# Fitting a minibinder to a flavin reductase

This site on an Actinomycetes flavin reductase sets nonpolar and aromatic side chains among several arginines. A binder has to cover that greasy surface while accommodating the positive charges around it. Here the candidate is a 69-residue minibinder.

Target sequence: MRSLREAFGQFATGVAVITTVTDDGERAGVTVNSFTSVSLDPPLVLWCLSDRAPSAPLFLRAGRFAVNVLAADQDHLSRRFATPSTDKFAGVELLGAPLPILAGTLASFVCRTERVHDGGDHHIFVGAVEGYQRAEGEPLVFHSGRYRDFWPEMTSAGAA

Starting binder: NKENYSKAEIKAFILEYPDEFKDLIDKIFGYGMDSSDEEWQELLEFMEKNGYSPDYLLDVVDIYFELRR

Predicted starting complex, target first:
């Protein structure tokens, strides 16, 4: 394998935007593909954030976050929240405040930060789920550095 | 004046440097999608070297992924 990154990328994932707000009202959002469920009882999830991500200090001190699982037609939100800008939330439709919850997603989970573990060059955030919602739709999928159609053409399967 | 920064111009830029954009974007969107400022700065520097201001950063990313569909 030429690089570990390329090998990791062979594991197809969904895409989520993790959002938060601090007690003084500062908002952050970051795109990840590391979201997973952990437990049903108690209801726990996890996701990972690079130690060097600009939003890491906000997520660490906020004590809470929302997981916004992106739908197939939301790749623009994936790139928006992955890309540096002065206000990632400008023009973005939100369902709630003060904790941002993105509109139109496949699912959202409102979480209290239960624990943060050291994961080498990443923080592992474990969240206790305090509320959730889900919608009908197809997931946004990421594989080998590419957004993939959930409904691929029969003749294009595996061609990536 | 808005048309001077067209989608077609950005697309042509990306297509002129396909290996460079692949390498730069893979550093950013490879594992985790939660890249550091340093990784983004490398892409920004490449863009600025070629005459593109940071204001086009999201447009460059969007068009790159559109081309890879």

Nothing is measured in a laboratory: every structure and every outcome is computed. Each variant is made from and compared with the incumbent, the best design so far. Residues belong to the binder unless identified as the target's.

## The loop and its neighboring helices

Loop residue Y31 rests against target R5, F8 and H122. What is the likely effect of Y31L? Predicted binding shows no real change, so the starting design stays. Leucine keeps only target F8, which suggests that the ring's other contacts add little.

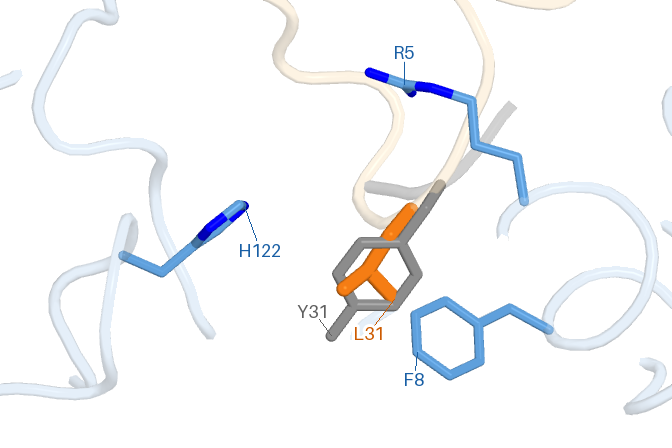
Y31L beside target R5, F8 and H122, with the old side chain gray, the new one orange and target residues blue. These views use one predicted model apiece and draw its polar contacts as dashes; the text counts only contacts that most of the models share.

In helix 4, L58 meets target R79, R80 and T83, while F65 meets target R79 and Y147. Does the variant with L58T and F65Y gain or lose affinity? It is predicted to lose affinity, and no reliable binding pose emerges. Both replacements put hydroxyls into packed positions, where burial may be costly.

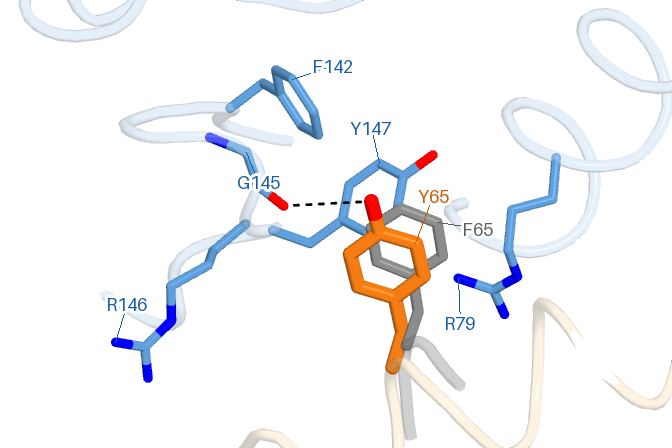
F65Y beside target R79, F142, R146 and Y147.

F29, in helix 2, leans on target A82. What happens to binding in the F29E variant? Computed binding goes down. Glutamate only grazes target R5 and G145, while W40 loses target A82 and F65 loses target Y147. The ring probably supports neighboring packing in a way a carboxylate cannot.

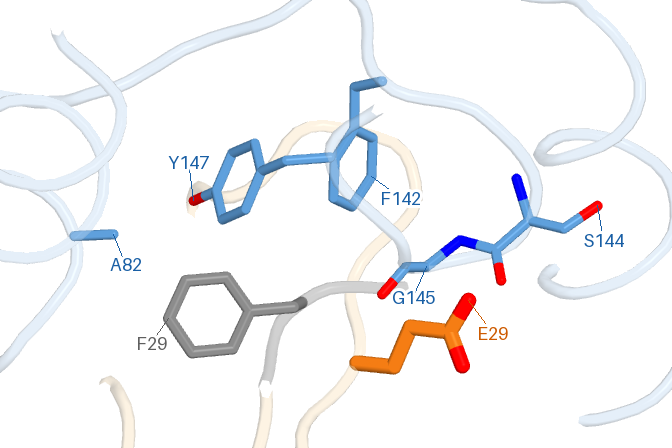
F29E near target A82, F142, G145 and Y147.

E38, in helix 3, forms a salt bridge with target R52, and L57, in helix 4, covers target T83. Imagine a variant with E38D and L57S: how would its affinity compare? It is predicted to be lower. The bridge survives, but serine scarcely reaches target T83, and L58 loses that contact. Thinner packing is a plausible cause, though neither replacement is isolated.

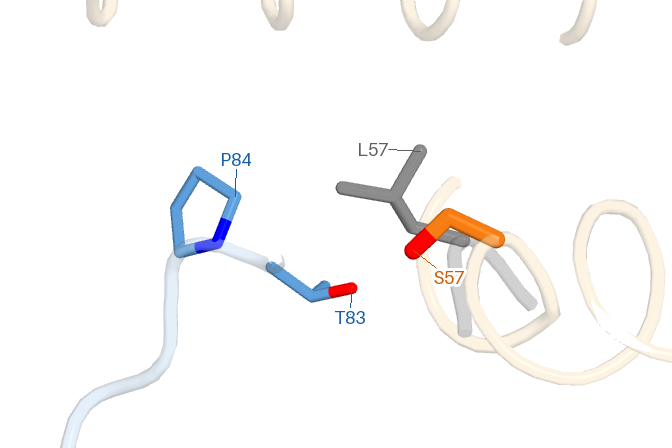
L57S beside target T83 and P84.

E38 and D62 form salt bridges with target R52 and R79 respectively, and F65 lies against target R79 and Y147. Following E38K, D62L and F65Y, how does the binder compare with the incumbent? It is expected to bind far worse, and its placement becomes uncertain. Removing two acids that face arginines may compound any cost of the added hydroxyl.

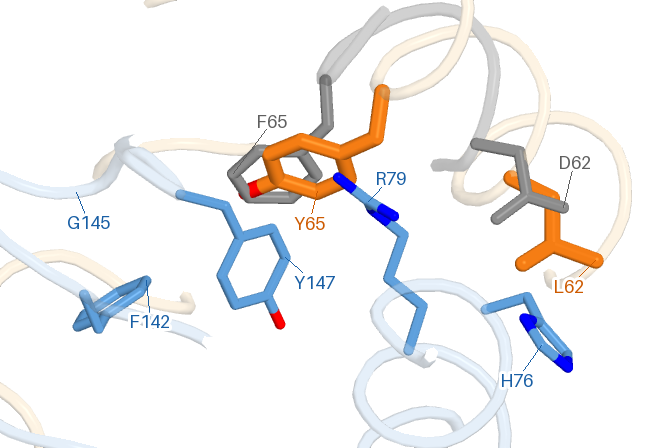
F65Y and D62L near target H76, R79 and Y147.

Loop residue S36 touches target R52, while L58 and F65 both contact target R79. After S36W, L58E and F65Q, is binding more or less avid? Much less avid, the prediction says, with no dependable pose. Two hydrophobic contacts turn polar, and tryptophan may crowd the loop, but these effects cannot be separated.

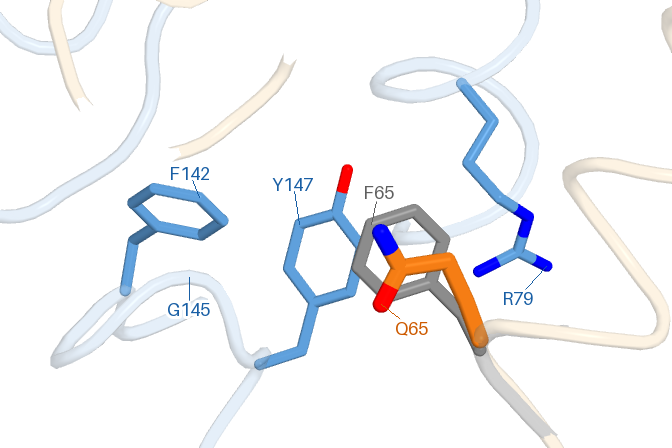
F65Q beside target R79, F142 and Y147.

L57 touches target T83, while D62 and F65 engage target R79. What is the likely effect of L57R, D62R and F65H? A loss in binding is predicted, and the binder cannot be placed reliably. Adding positive charge beside the target's arginines plausibly causes repulsion.

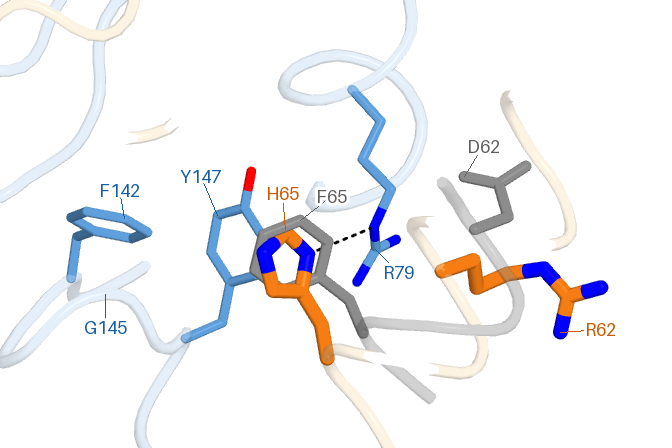
F65H and D62R near target R79, F142 and Y147.

## The pocket around target V32

Loop residue M33 sits among target V15, T31, V32, N33, F142 and Y147. Does the M33F variant gain or lose affinity? It gains predicted affinity and becomes the incumbent. Phenylalanine keeps all those partners except target Y147, although D34 gives up a hydrogen bond to the backbone of target S50. A rigid ring may fill this largely nonpolar pocket better than flexible methionine.

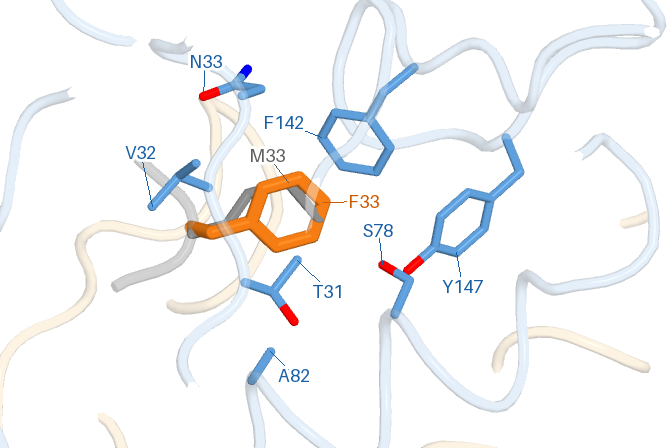
M33F among target T31, V32, N33, F142 and Y147.

F33 now occupies that pocket, L57 meets target T83 and P84, and L58 meets target R79, R80 and T83. What happens to binding with F33Q, L57V and L58N? Modelled binding falls sharply, leaving no trustworthy pose. The likely reason is that nonpolar packing is withdrawn from two patches at once.

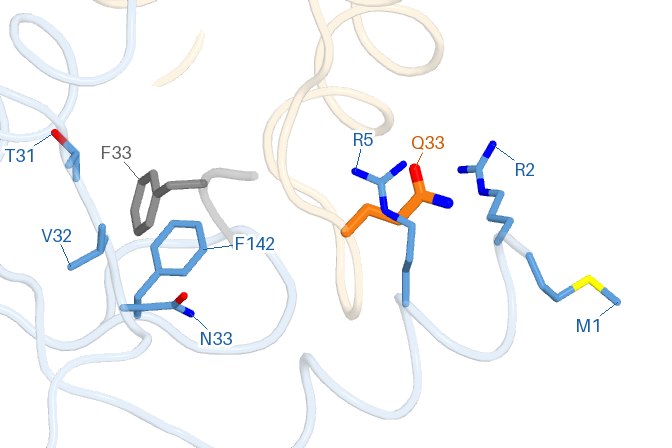
F33Q, laid onto the earlier design's pose, near target T31, V32, N33 and F142.

## The rim and the surface beyond it

E48, in helix 3, has no lasting contact with the target. If a variant differs only by E48D, how would its affinity compare? Computed affinity is roughly unchanged, and E48 stays. Aspartate preserves the charge and likewise stays clear of the target.

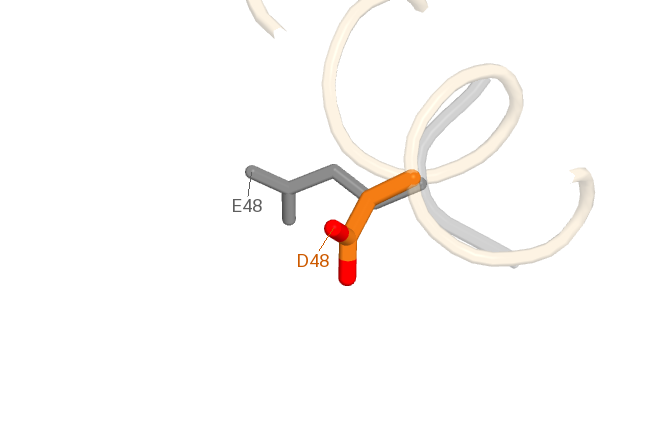
E48D, with no target residue close enough to draw.

K27, in helix 2, hydrogen-bonds to target R5 through its backbone. Following K27Q, how does the binder compare with the incumbent? It is predicted to bind comparably, and the replacement is not kept. The bond persists, presumably because it needs no particular side chain.

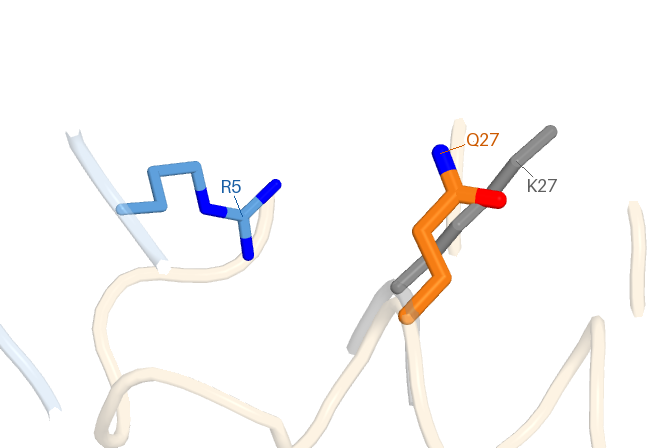
K27Q beside target R5.

K27 still makes that backbone bond, Y64 in helix 4 has no steady partner, and loop residue R68 lies against the similarly charged target R146. After K27E, Y64W and R68N, is binding more or less avid? It is modelled as more avid, and all three are carried forward. E27 forms a salt bridge with target R2. W64 settles against target R146, which N68 only brushes and D26 now pairs with, though K22 also comes close. F33 picks up target Y147. Better charge matching and added packing may both help, but no single replacement can be credited.

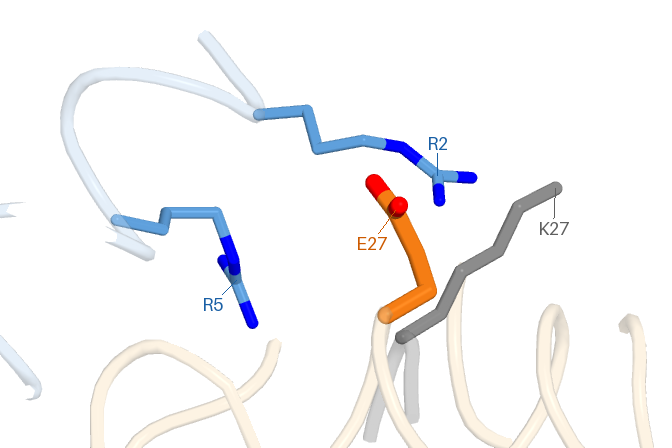
K27E beside target R2 and R5.

K11, in helix 1, makes no regular target contact, and loop residue S35 just grazes target R5. What is the likely effect of K11R with S35A? A gain in binding is predicted, making this variant the incumbent. Neither new residue holds a target contact, and D62 loses a hydrogen bond to target H76. The contacts do not explain the gain.

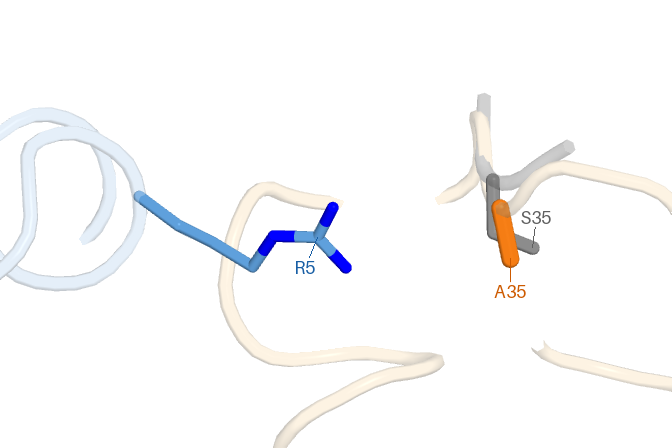
S35A near target R5.

## The faces toward target R5, R79 and T83

In this incumbent, E27 brushes target R5, E39 in helix 3 forms a salt bridge with it, and L57 covers target T83. Does the variant with E27D, E39K and L57F gain or lose affinity? It suffers a large predicted loss. D27 now pairs with target R5, K39 disengages, and F57 keeps target T83 while L58 loses target R80. Charge reversal, extra bulk or both could be responsible.

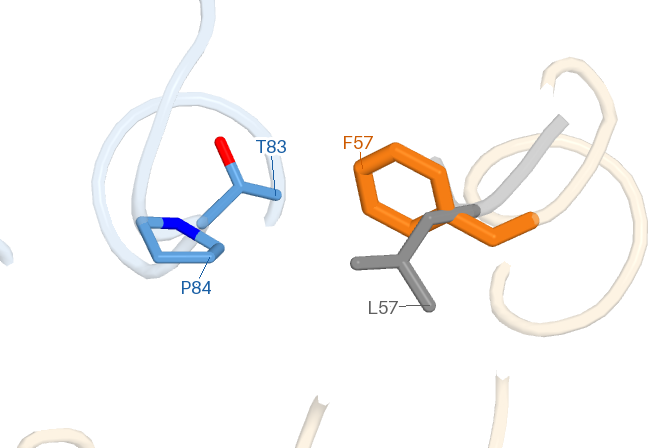
L57F beside target T83 and P84.

Loop residue D34 hydrogen-bonds to target H122, and L58 spans target R79, R80 and T83. What happens to binding with D34T and L58T? It drops steeply in the prediction. T34 touches target H122 without the bond, while T58 loses both arginines and hardly reaches target T83. Threonine seems too short to stand in for leucine, though the missing bond may also matter.

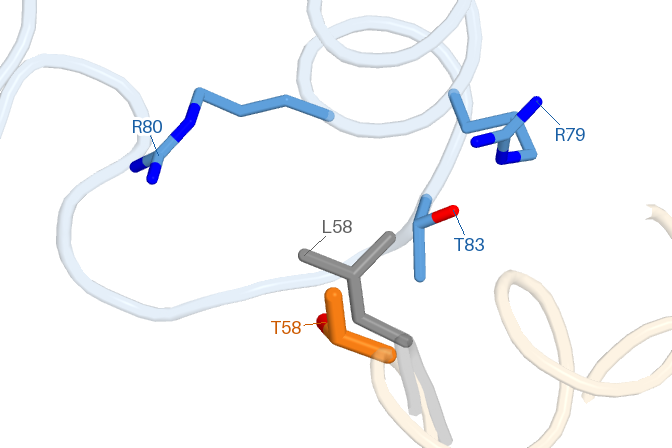
L58T beside target R79, R80 and T83.

I28, in helix 2, has no steady target partner, while W40, in helix 3, lies over target T83 and P84. Imagine a variant with I28V and W40F: how would its affinity compare? It is expected to be lower. F40 retains both partners, but D34 loses its hydrogen bond to target H122. The smaller side chains may let the intervening loop shift.

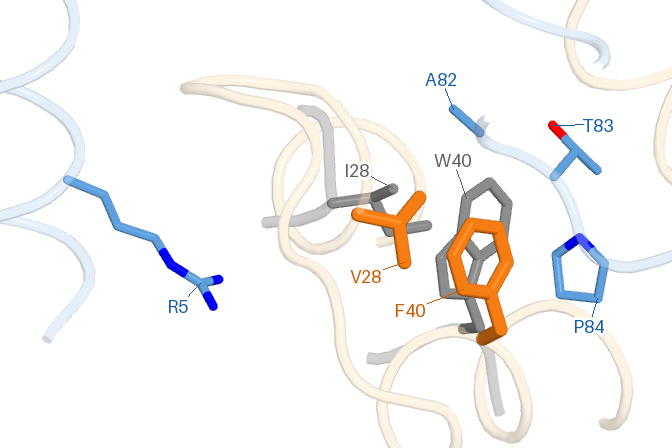
W40F and I28V with target R5, A82, T83 and P84.

I28 makes no lasting target contact, whereas D62 lies against target R79 and pairs with its charge. Following I28L and D62N, how does the binder compare? Predicted binding is comparable, and the incumbent stays. N62 still packs against target R79 and hydrogen-bonds to it, so a neutral polar partner appears sufficient here.

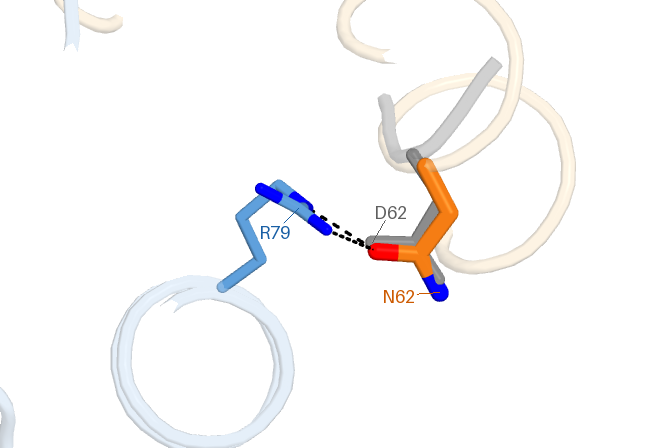
D62N beside target R79.

P54, in helix 4, has no persistent target contact. After P54A, is binding more or less avid? Apparently neither: computed binding is about the same, and proline stays. Alanine finds no partner either, consistent with a position outside the interface.

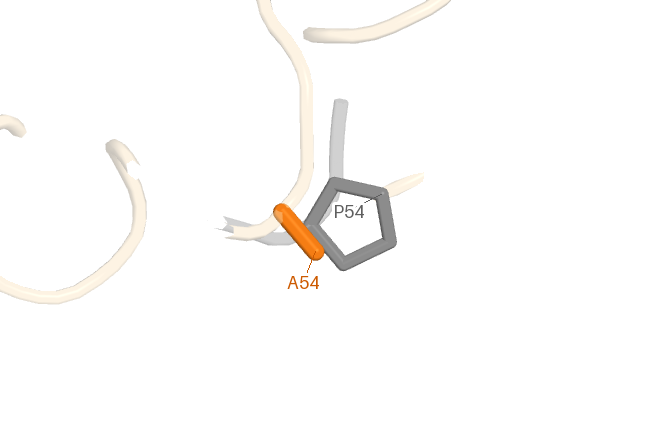
P54A, with no target residue close enough to draw.

I28 again has no regular partner, and F65 spans target R79 and Y147. What is the likely effect of I28L with F65L? A large loss in binding is predicted. L65 keeps target R79 but misses target Y147, and D34 loses its hydrogen bond to target H122. Since I28L is tolerated alongside D62N, the missing ring is a reasonable suspect, though F65L is never tested alone.

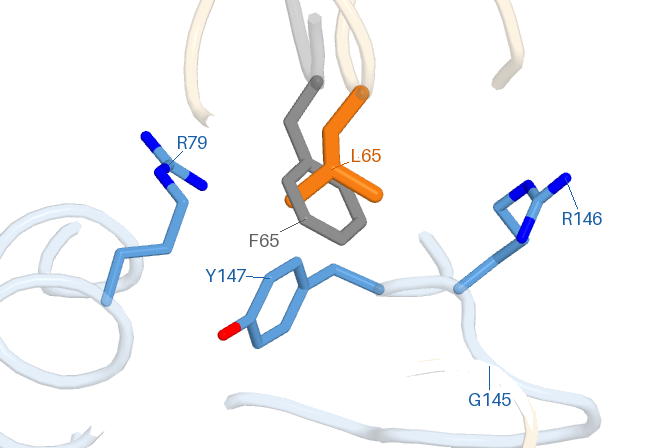
F65L beside target R79, G145, R146 and Y147.

## The whole interface

The best design carries K11R, K27E, M33F, S35A, Y64W and R68N, and is predicted to bind far better than the start.

Final binder: NKENYSKAEIRAFILEYPDEFKDLIDEIFGYGFDASDEEWQELLEFMEKNGYSPDYLLDVVDIWFELNR

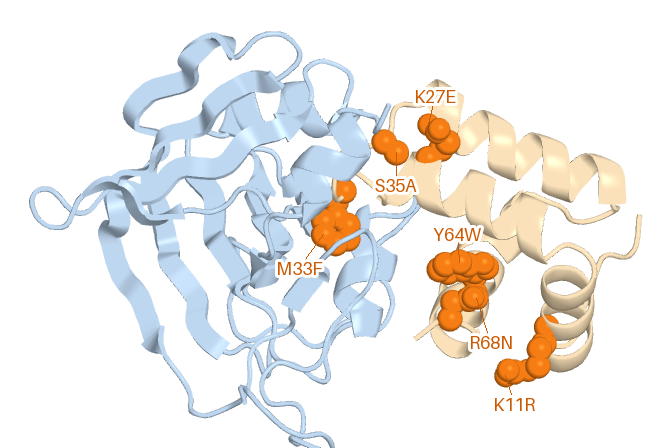
The final complex, with the target pale blue, the binder pale orange and side chains that differ from the start as orange spheres.

The predictions favor a hydrophobic center, with phenylalanine at position 33 filling the pocket around target V32 and F29 retained nearby. They also favor keeping W40, L57 and L58 around target T83, and F65 against target R79 and Y147, although the evidence for these four comes from combined replacements.

Around that center, the favored designs accommodate the target's arginines. Position 62 offers target R79 an acid or an amide, E39 pairs with target R5, and D26 and W64 meet target R146, with a neutral residue at 68. Positions 31, 48 and 54 tolerate the replacements tried. The predictions argue against polar or shortened side chains at the central packing positions, and against new positive charges facing the arginines.